Biochemist: A lone tyrosine stands out on the helical site of this target, a NifU family protein from Spirochaetales. The binder is an antibody Fv.

Target: MADNIEKSVIDAINAIRPALQNDGGDIEFINYDAESKNAHVKLVGACAGCPMSQLTLTNGVQRYIRETVDPEITVINDNQI

Starting design: VH: EVKLVESGGGLVKPGGSLKLSCAASGFTSSLYMESWVRQTADKRLEWVASIITPKTIYYSGSVKGRFTISRDIARNILYLQMSSLRSEDTAMYYCARADVLKWYFEHWGQGTLVTVSS VL: DVVVTQTPLSLPVSLGDQASISCRSSEVVSDFNGETDLEWYLQKPGQSPKLLIYKASNRYPGVPDRFSGSGSGTDFTLKISRVEAEDLGVYYCFDNTEYVHKFGGGTKLEIK

A model of the two together, with the target as the first chain:
Amino acid sequence: MADNIEKSVIDAINAIRPALQNDGGDIEFINYDAESKNAHVKLVGACAGCPMSQLTLTNGVQRYIRETVDPEITVINDNQI
Amino acid sequence: EVKLVESGGGLVKPGGSLKLSCAASGFTSSLYMESWVRQTADKRLEWVASIITPKTIYYSGSVKGRFTISRDIARNILYLQMSSLRSEDTAMYYCARADVLKWYFEHWGQGTLVTVSS
Amino acid sequence: DVVVTQTPLSLPVSLGDQASISCRSSEVVSDFNGETDLEWYLQKPGQSPKLLIYKASNRYPGVPDRFSGSGSGTDFTLKISRVEAEDLGVYYCFDNTEYVHKFGGGTKLEIK
Repeated sequence: MADNIEKSVIDAINAIRPALQNDGGDIEFINYDAESKNAHVKLVGACAGCPMSQLTLTNGVQRYIRETVDPEITVINDNQI
Repeated sequence: EVKLVESGGGLVKPGGSLKLSCAASGFTSSLYMESWVRQTADKRLEWVASIITPKTIYYSGSVKGRFTISRDIARNILYLQMSSLRSEDTAMYYCARADVLKWYFEHWGQGTLVTVSS
Repeated sequence: DVVVTQTPLSLPVSLGDQASISCRSSEVVSDFNGETDLEWYLQKPGQSPKLLIYKASNRYPGVPDRFSGSGSGTDFTLKISRVEAEDLGVYYCFDNTEYVHKFGGGTKLEIK
């Protein structure tokens, strides 16, 4: 069950990568913690310095994953640290 | 250069059925929330239905059980199958798209008119 | 069920006037991460709706700076600092939070 959720999160992230790549950025899946329902990602490339805030981009990714995979998932951008 | 074009509207009697289409062109390979929004003669707007994936579909309470949203991804066409039509379904039907990172309806078609009348 | 109410329904103005449109939601407008997914659209005569404001206060690219959105929680306002002829039409607020999708009833901006 947890493995199916992680695969679904990875598939969702892969589905949205072209939108980020069109703006010169990308997103990398880091891990999914089933206990916390936290999905860890890194925004890479131009997305680290792009005009749209990293928070707004992360929130857009989170909404996609919540609506397509699990409404309790939180997306955390590890690139901030 | 992006365009959404609705078609399939017309006059239909109460209880009838109609299938609307929305052809998209000029869009890049981004994912969208694809939606139908209708406008009645009094100019009120009502969201009708949205599709993100084949498993993620939403309907307004006013149409749930009577309308079916679907799409042909290869041909880039969005559909709305309407059944058990009533006079209150009379409206201009727009298709609209929101990029899944932005979520606002950036792109709208010009609409297709559906009239449900005896 | 969420109800979104706009006032006024009709707003007659003279060109150059300031205009103010109110939008109230029966529930707090907030997505799961605290952002406010309230939008404003303008429909000019004979056209489809066009996006003006997203996330309560951000102007969509190309929207003149005489348009400003404000508010939080349940109460939102769209202001036009100096109305021009191209601004005439019907304005709609839209609660676009997850699982809501509700338009206000519209406000017709028209010349006195």

Structural biologist: Every structure and binding effect here is computed, not measured. Numbering runs sequentially along each chain, and residues not marked heavy or light are the target's. Each mutant is compared with the parent sequence, the best so far.

Biochemist: What about heavy S to Y at position 29 and Y to H at 58?

Structural biologist: The serine grazes P18; the tyrosine packs against and hydrogen-bonds to E67. Predicted affinity increases, and both mutations enter the parent sequence. Heavy H58 keeps the bond, while heavy Y29 rests on P18, plausibly adding buried surface.

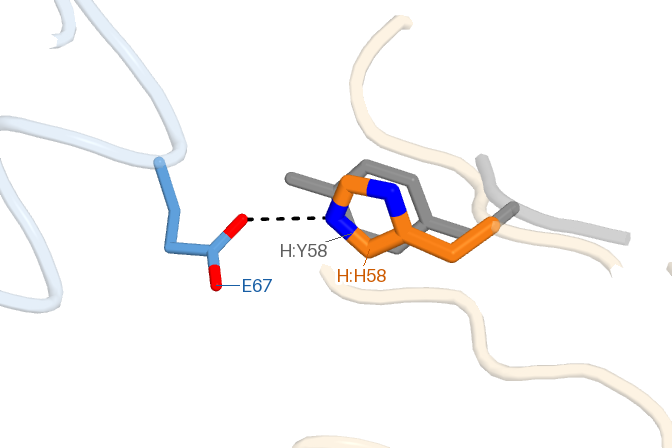
Heavy Y to H at 58 beside E67, with the old side chain gray, the new orange and target residues blue. Here and below, any dashes link polar atoms that lie close in one sampled model; only those that persist from model to model count as bonds in the text.

Biochemist: And heavy T to N at 56 with L to F at 101?

Structural biologist: The threonine touches E67 and bonds to its backbone; the leucine lies against L20 and V61. Predicted affinity decreases sharply. Heavy N56 keeps the bond. Heavy F101 reaches I16, L57 and G60 but leaves V61, perhaps fitting this hydrophobic patch poorly.

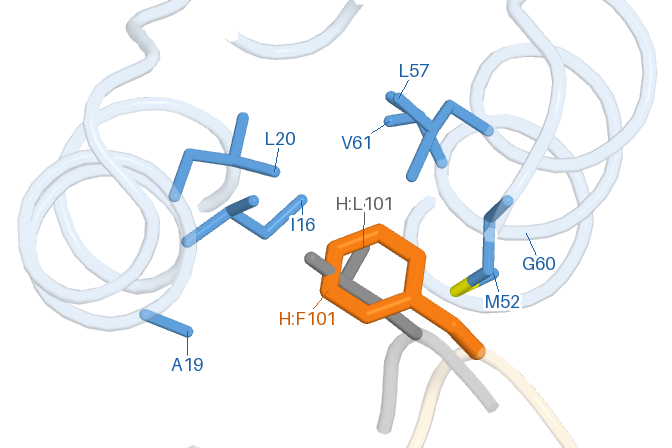
Heavy L to F at 101 among I16, L20, L57 and V61.

Biochemist: Suppose heavy L to M at 101 accompanies light D to T at 31 and N to W at 96?

Structural biologist: Besides that leucine's packing, the asparagine's backbone bonds to R63; the aspartate has no steady partner. There is a large decrease in predicted affinity. The light-chain positions keep their roles, but heavy M101 loses L20 despite reaching other neighbors. Leucine's branched shape may matter.

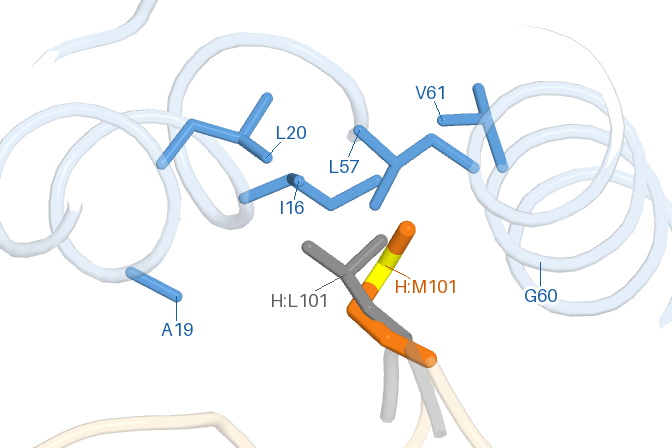
Heavy L to M at 101 among I16, L20, L57 and V61.

Biochemist: Heavy I to F at 52 and V to T at 100?

Structural biologist: Both original residues contact Y64, the isoleucine also E67. Predicted affinity decreases steeply. Those contacts survive and heavy F52 adds T68, so the cost could be crowding, or a polar hydroxyl against the Y64 ring.

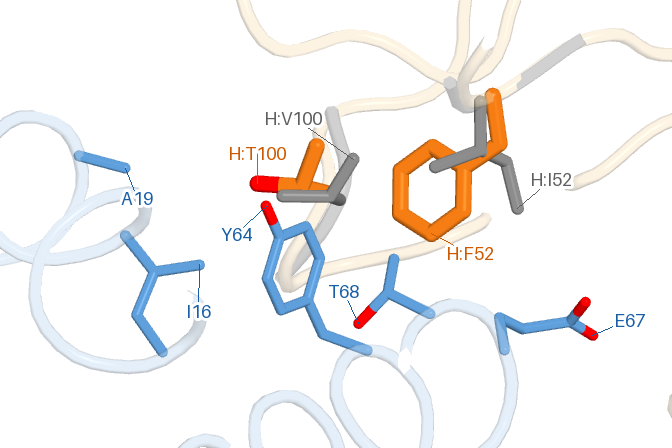
Heavy I to F at 52 and V to T at 100 near Y64, E67 and T68.

Biochemist: How about heavy K to S at 102, with light E to Y at 35 and Y to F at 99?

Structural biologist: The lysine has no lasting contact, the glutamate hydrogen-bonds to T56 and N59, and the tyrosine skims R66, E67 and P71. Predicted affinity holds level. Light Y35 leans on L55 and N59, and heavy S102 meets M52; packing may offset the lost bonds.

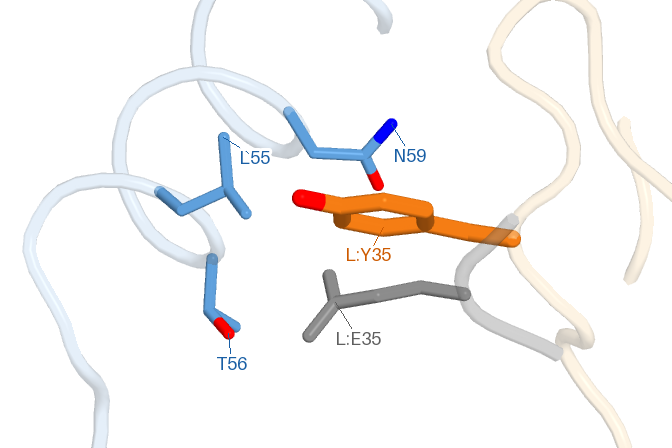
Light E to Y at 35 beside L55, T56 and N59.

Biochemist: Take heavy S to N at 30 and L to F at 31, plus light N to I at 96.

Structural biologist: The serine brushes A19, the leucine bridges A15 and Y64, and the asparagine bonds to R63. Predicted affinity decreases. Light I96 retains that backbone bond, heavy N30 finds no partner, and heavy F31 loses Y64, possibly too bulky to fit there.

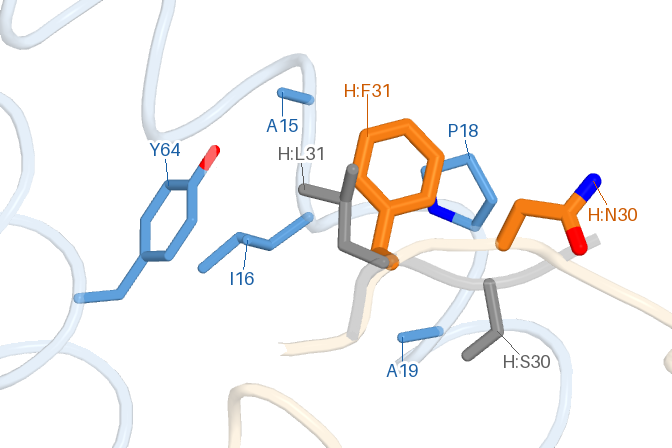
Heavy L to F at 31 and S to N at 30 near A15, A19 and Y64.

Biochemist: What of heavy I to Y at 52 and T to S at 56, with light T to Y at 97?

Structural biologist: The isoleucine contacts Y64 and E67, heavy T56 holds the E67 backbone, and light T97 grazes R63. This mutant decreases predicted affinity. Heavy Y52 reaches R63 and heavy S56 bonds to E67, but heavy W103 loses Y64 and its bond to G60's backbone. The added ring may displace it.

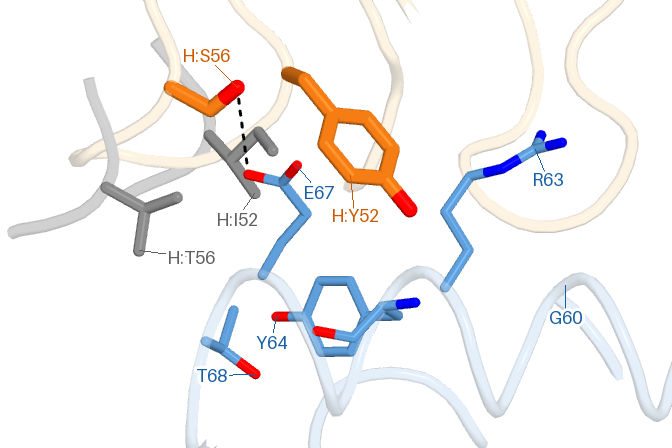
Heavy I to Y at 52 and T to S at 56 near R63, Y64 and E67.

Biochemist: Heavy M to Q at 33 and H to N at 58?

Structural biologist: The methionine just reaches R63; the histidine bonds to E67. Predicted affinity is essentially unchanged. Heavy Q33 only brushes E67 and heavy N58 loses contact, suggesting that bond is dispensable.

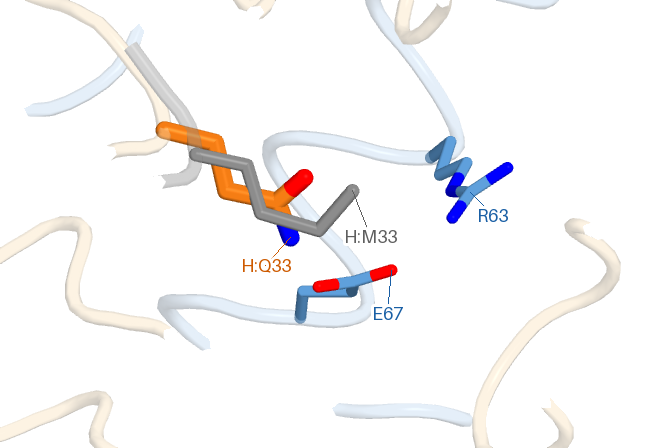
Heavy M to Q at 33 near R63 and E67.

Biochemist: And heavy L to F at 31 with light N to T at 33 and Y to R at 99?

Structural biologist: The leucine spans A15 and Y64, the asparagine touches L55 and bonds to N59, and the tyrosine is peripheral. A decrease in predicted affinity follows. Heavy F31 trades Y64 for P18, light T33 loses the bond, and light R99 engages nothing. Any of these could contribute.

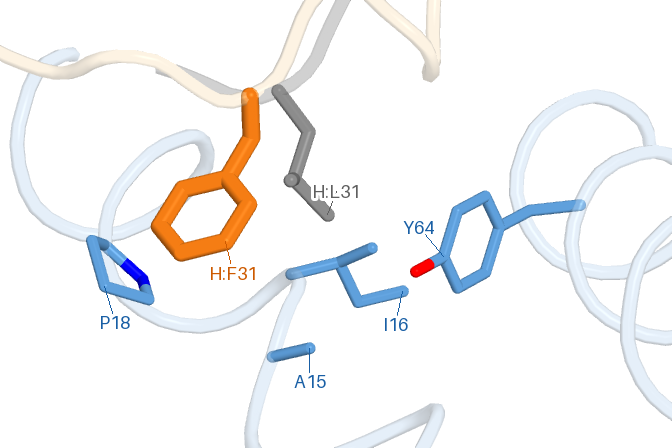
Heavy L to F at 31 among A15, P18 and Y64.

Biochemist: What if heavy L to F at 31 joins heavy K to F at 102 and light F to M at 32?

Structural biologist: The leucine sits as before, the lysine is free, and light F32 bonds to N59 through its backbone. Predicted affinity decreases greatly. Heavy F31 keeps only A15, and light M32 shifts to R66. Heavy F102 gains C50, M52 and L57, but may disturb heavy L101, which loses V61.

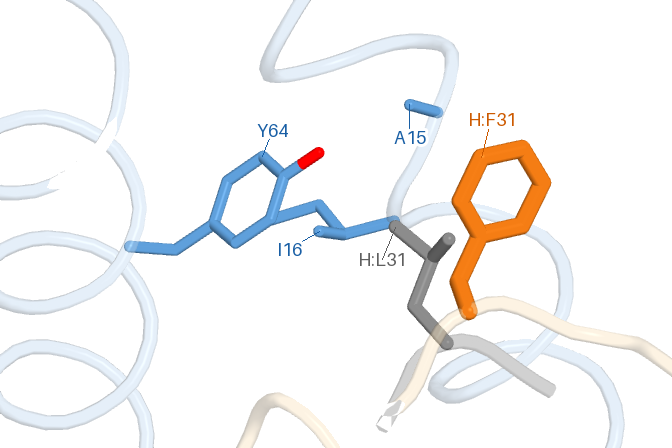
Heavy L to F at 31 near A15, I16 and Y64.

Biochemist: Consider heavy S to G at 30, L to V at 31 and T to Y at 56.

Structural biologist: The originals touch A19 faintly, A15 with Y64, and E67, respectively. Predicted affinity decreases. Heavy V31 swaps Y64 for I16, heavy Y56 loses the backbone bond, and heavy I52 slips off Y64 and E67, suggesting a poorer fit along that helix.

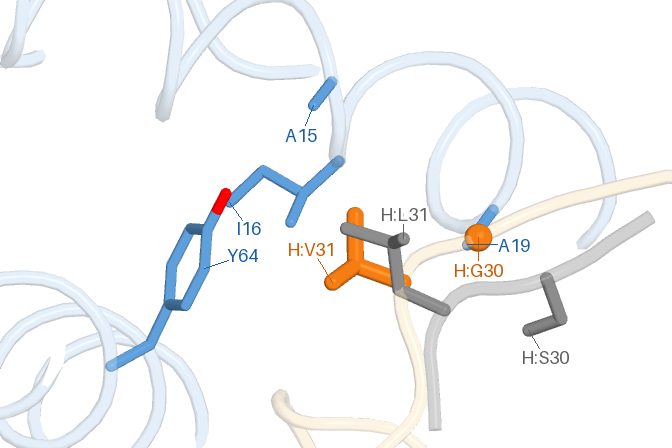
Heavy L to V at 31 and S to G at 30 near A15, I16 and Y64.

Biochemist: Heavy L to I at 31 and V to I at 100, with light E to D at 35?

Structural biologist: Both heavy-chain residues contact Y64; the glutamate bonds to T56 and N59. Together these mutations decrease predicted affinity. Both isoleucines keep Y64, but light D35 reaches only N59. Being shorter, it may forfeit T56 without compensating packing.

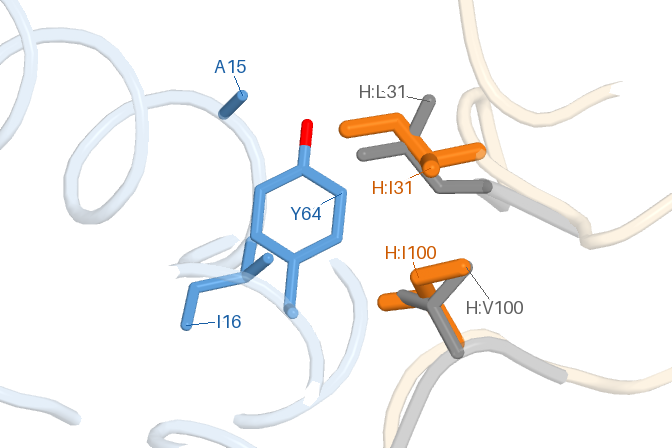
Heavy L to I at 31 and V to I at 100 near A15, I16 and Y64.

Biochemist: How about heavy T to S at 53 and H to R at 58, with light F to T at 32?

Structural biologist: The threonine skims Y64 and T68, the histidine bonds to E67, and the phenylalanine's backbone to N59. Predicted affinity decreases. Heavy R58 forms a salt bridge with E67, but light T32 loses N59 and light E98 loses its salt bridge to R66. One ion pair may simply replace another.

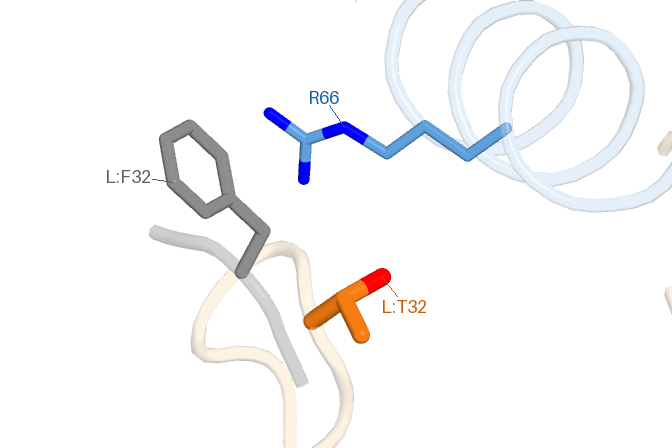
Light F to T at 32 near R66, with the old binder laid onto the new pose.

Biochemist: And light F to T at 32 with light E to P at 98 and heavy M to I at 33?

Structural biologist: The phenylalanine bonds to N59, and the methionine grazes R63. The glutamate touches R63 and pairs with R66, but lies near negatively charged E67. Predicted affinity increases, and all three join the parent sequence. Light T32 now both bonds to and packs against N59, light P98 keeps R63, and heavy I33 makes no steady contact. Relieving charge repulsion may help, though no mutation is isolated.

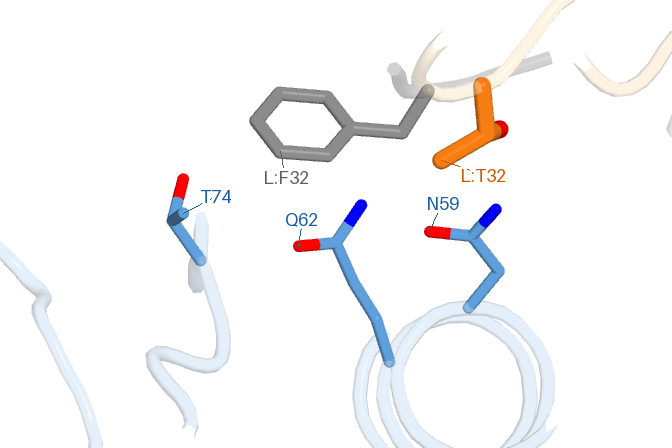
Light F to T at 32 near N59, Q62 and T74.

Biochemist: What about heavy I to L at 52 and W to F at 103?

Structural biologist: The isoleucine rests on Y64; the tryptophan covers R63, Y64 and E67 and bonds to G60's backbone. Predicted affinity decreases. Heavy L52 leaves Y64 for E67 and T68, while heavy F103 loses E67 and, lacking the indole NH, the bond. Looser packing around Y64 may be responsible.

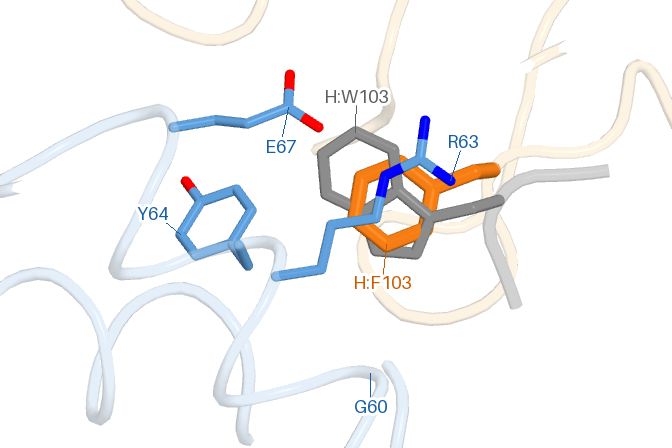
Heavy W to F at 103 among G60, R63, Y64 and E67.

Biochemist: And heavy W to F at 103 with heavy Y to H at 29 and L to S at 31?

Structural biologist: The tryptophan sits as described, the tyrosine covers P18, A19 and N22, and the leucine A15 and Y64. Predicted affinity stays about the same. Heavy H29 keeps those partners, heavy F103 packs against G60, R63 and Y64, and heavy S31 bonds to A15's backbone, perhaps compensating. Neither leucine nor tryptophan seems indispensable here.

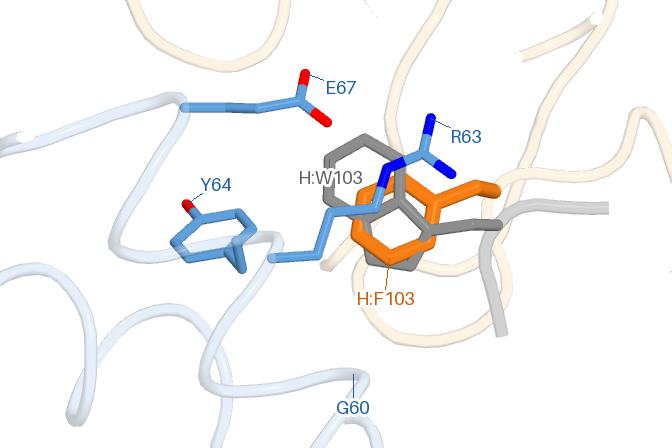
Heavy W to F at 103 beside G60, R63, Y64 and E67.

Biochemist: Which design comes out best?

Structural biologist: The one carrying heavy Y29, I33 and H58 with light T32 and P98. Its predicted affinity exceeds the start's, with a confidently modelled interface.

Final design: VH: EVKLVESGGGLVKPGGSLKLSCAASGFTYSLYIESWVRQTADKRLEWVASIITPKTIHYSGSVKGRFTISRDIARNILYLQMSSLRSEDTAMYYCARADVLKWYFEHWGQGTLVTVSS VL: DVVVTQTPLSLPVSLGDQASISCRSSEVVSDTNGETDLEWYLQKPGQSPKLLIYKASNRYPGVPDRFSGSGSGTDFTLKISRVEAEDLGVYYCFDNTPYVHKFGGGTKLEIK

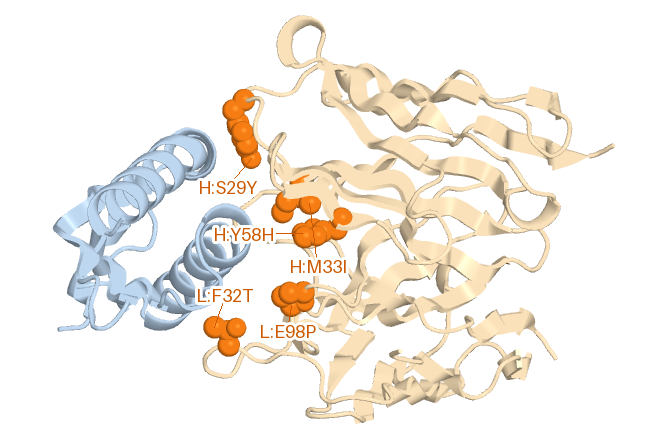
The final complex, target pale blue and binder pale orange, with side chains that differ from the start as orange spheres.

Biochemist: So what does this target want?

Structural biologist: The predictions favor nonpolar packing around Y64, from heavy L31, I52 and V100 and an aromatic at heavy 103. They favor leucine at heavy 101, against L20 and V61, and a ring at heavy 29, over P18. The light chain supplies polar partners: its T32, N33 and E35 bond to N59, and its D37 pairs with R63. Uncharged proline at light 98 appears to suit the neighborhood of E67.

They argue against rings at heavy 31 or 52, replacing heavy L101 and shortening light E35. These mutations all come in combination, so individual blame remains an inference.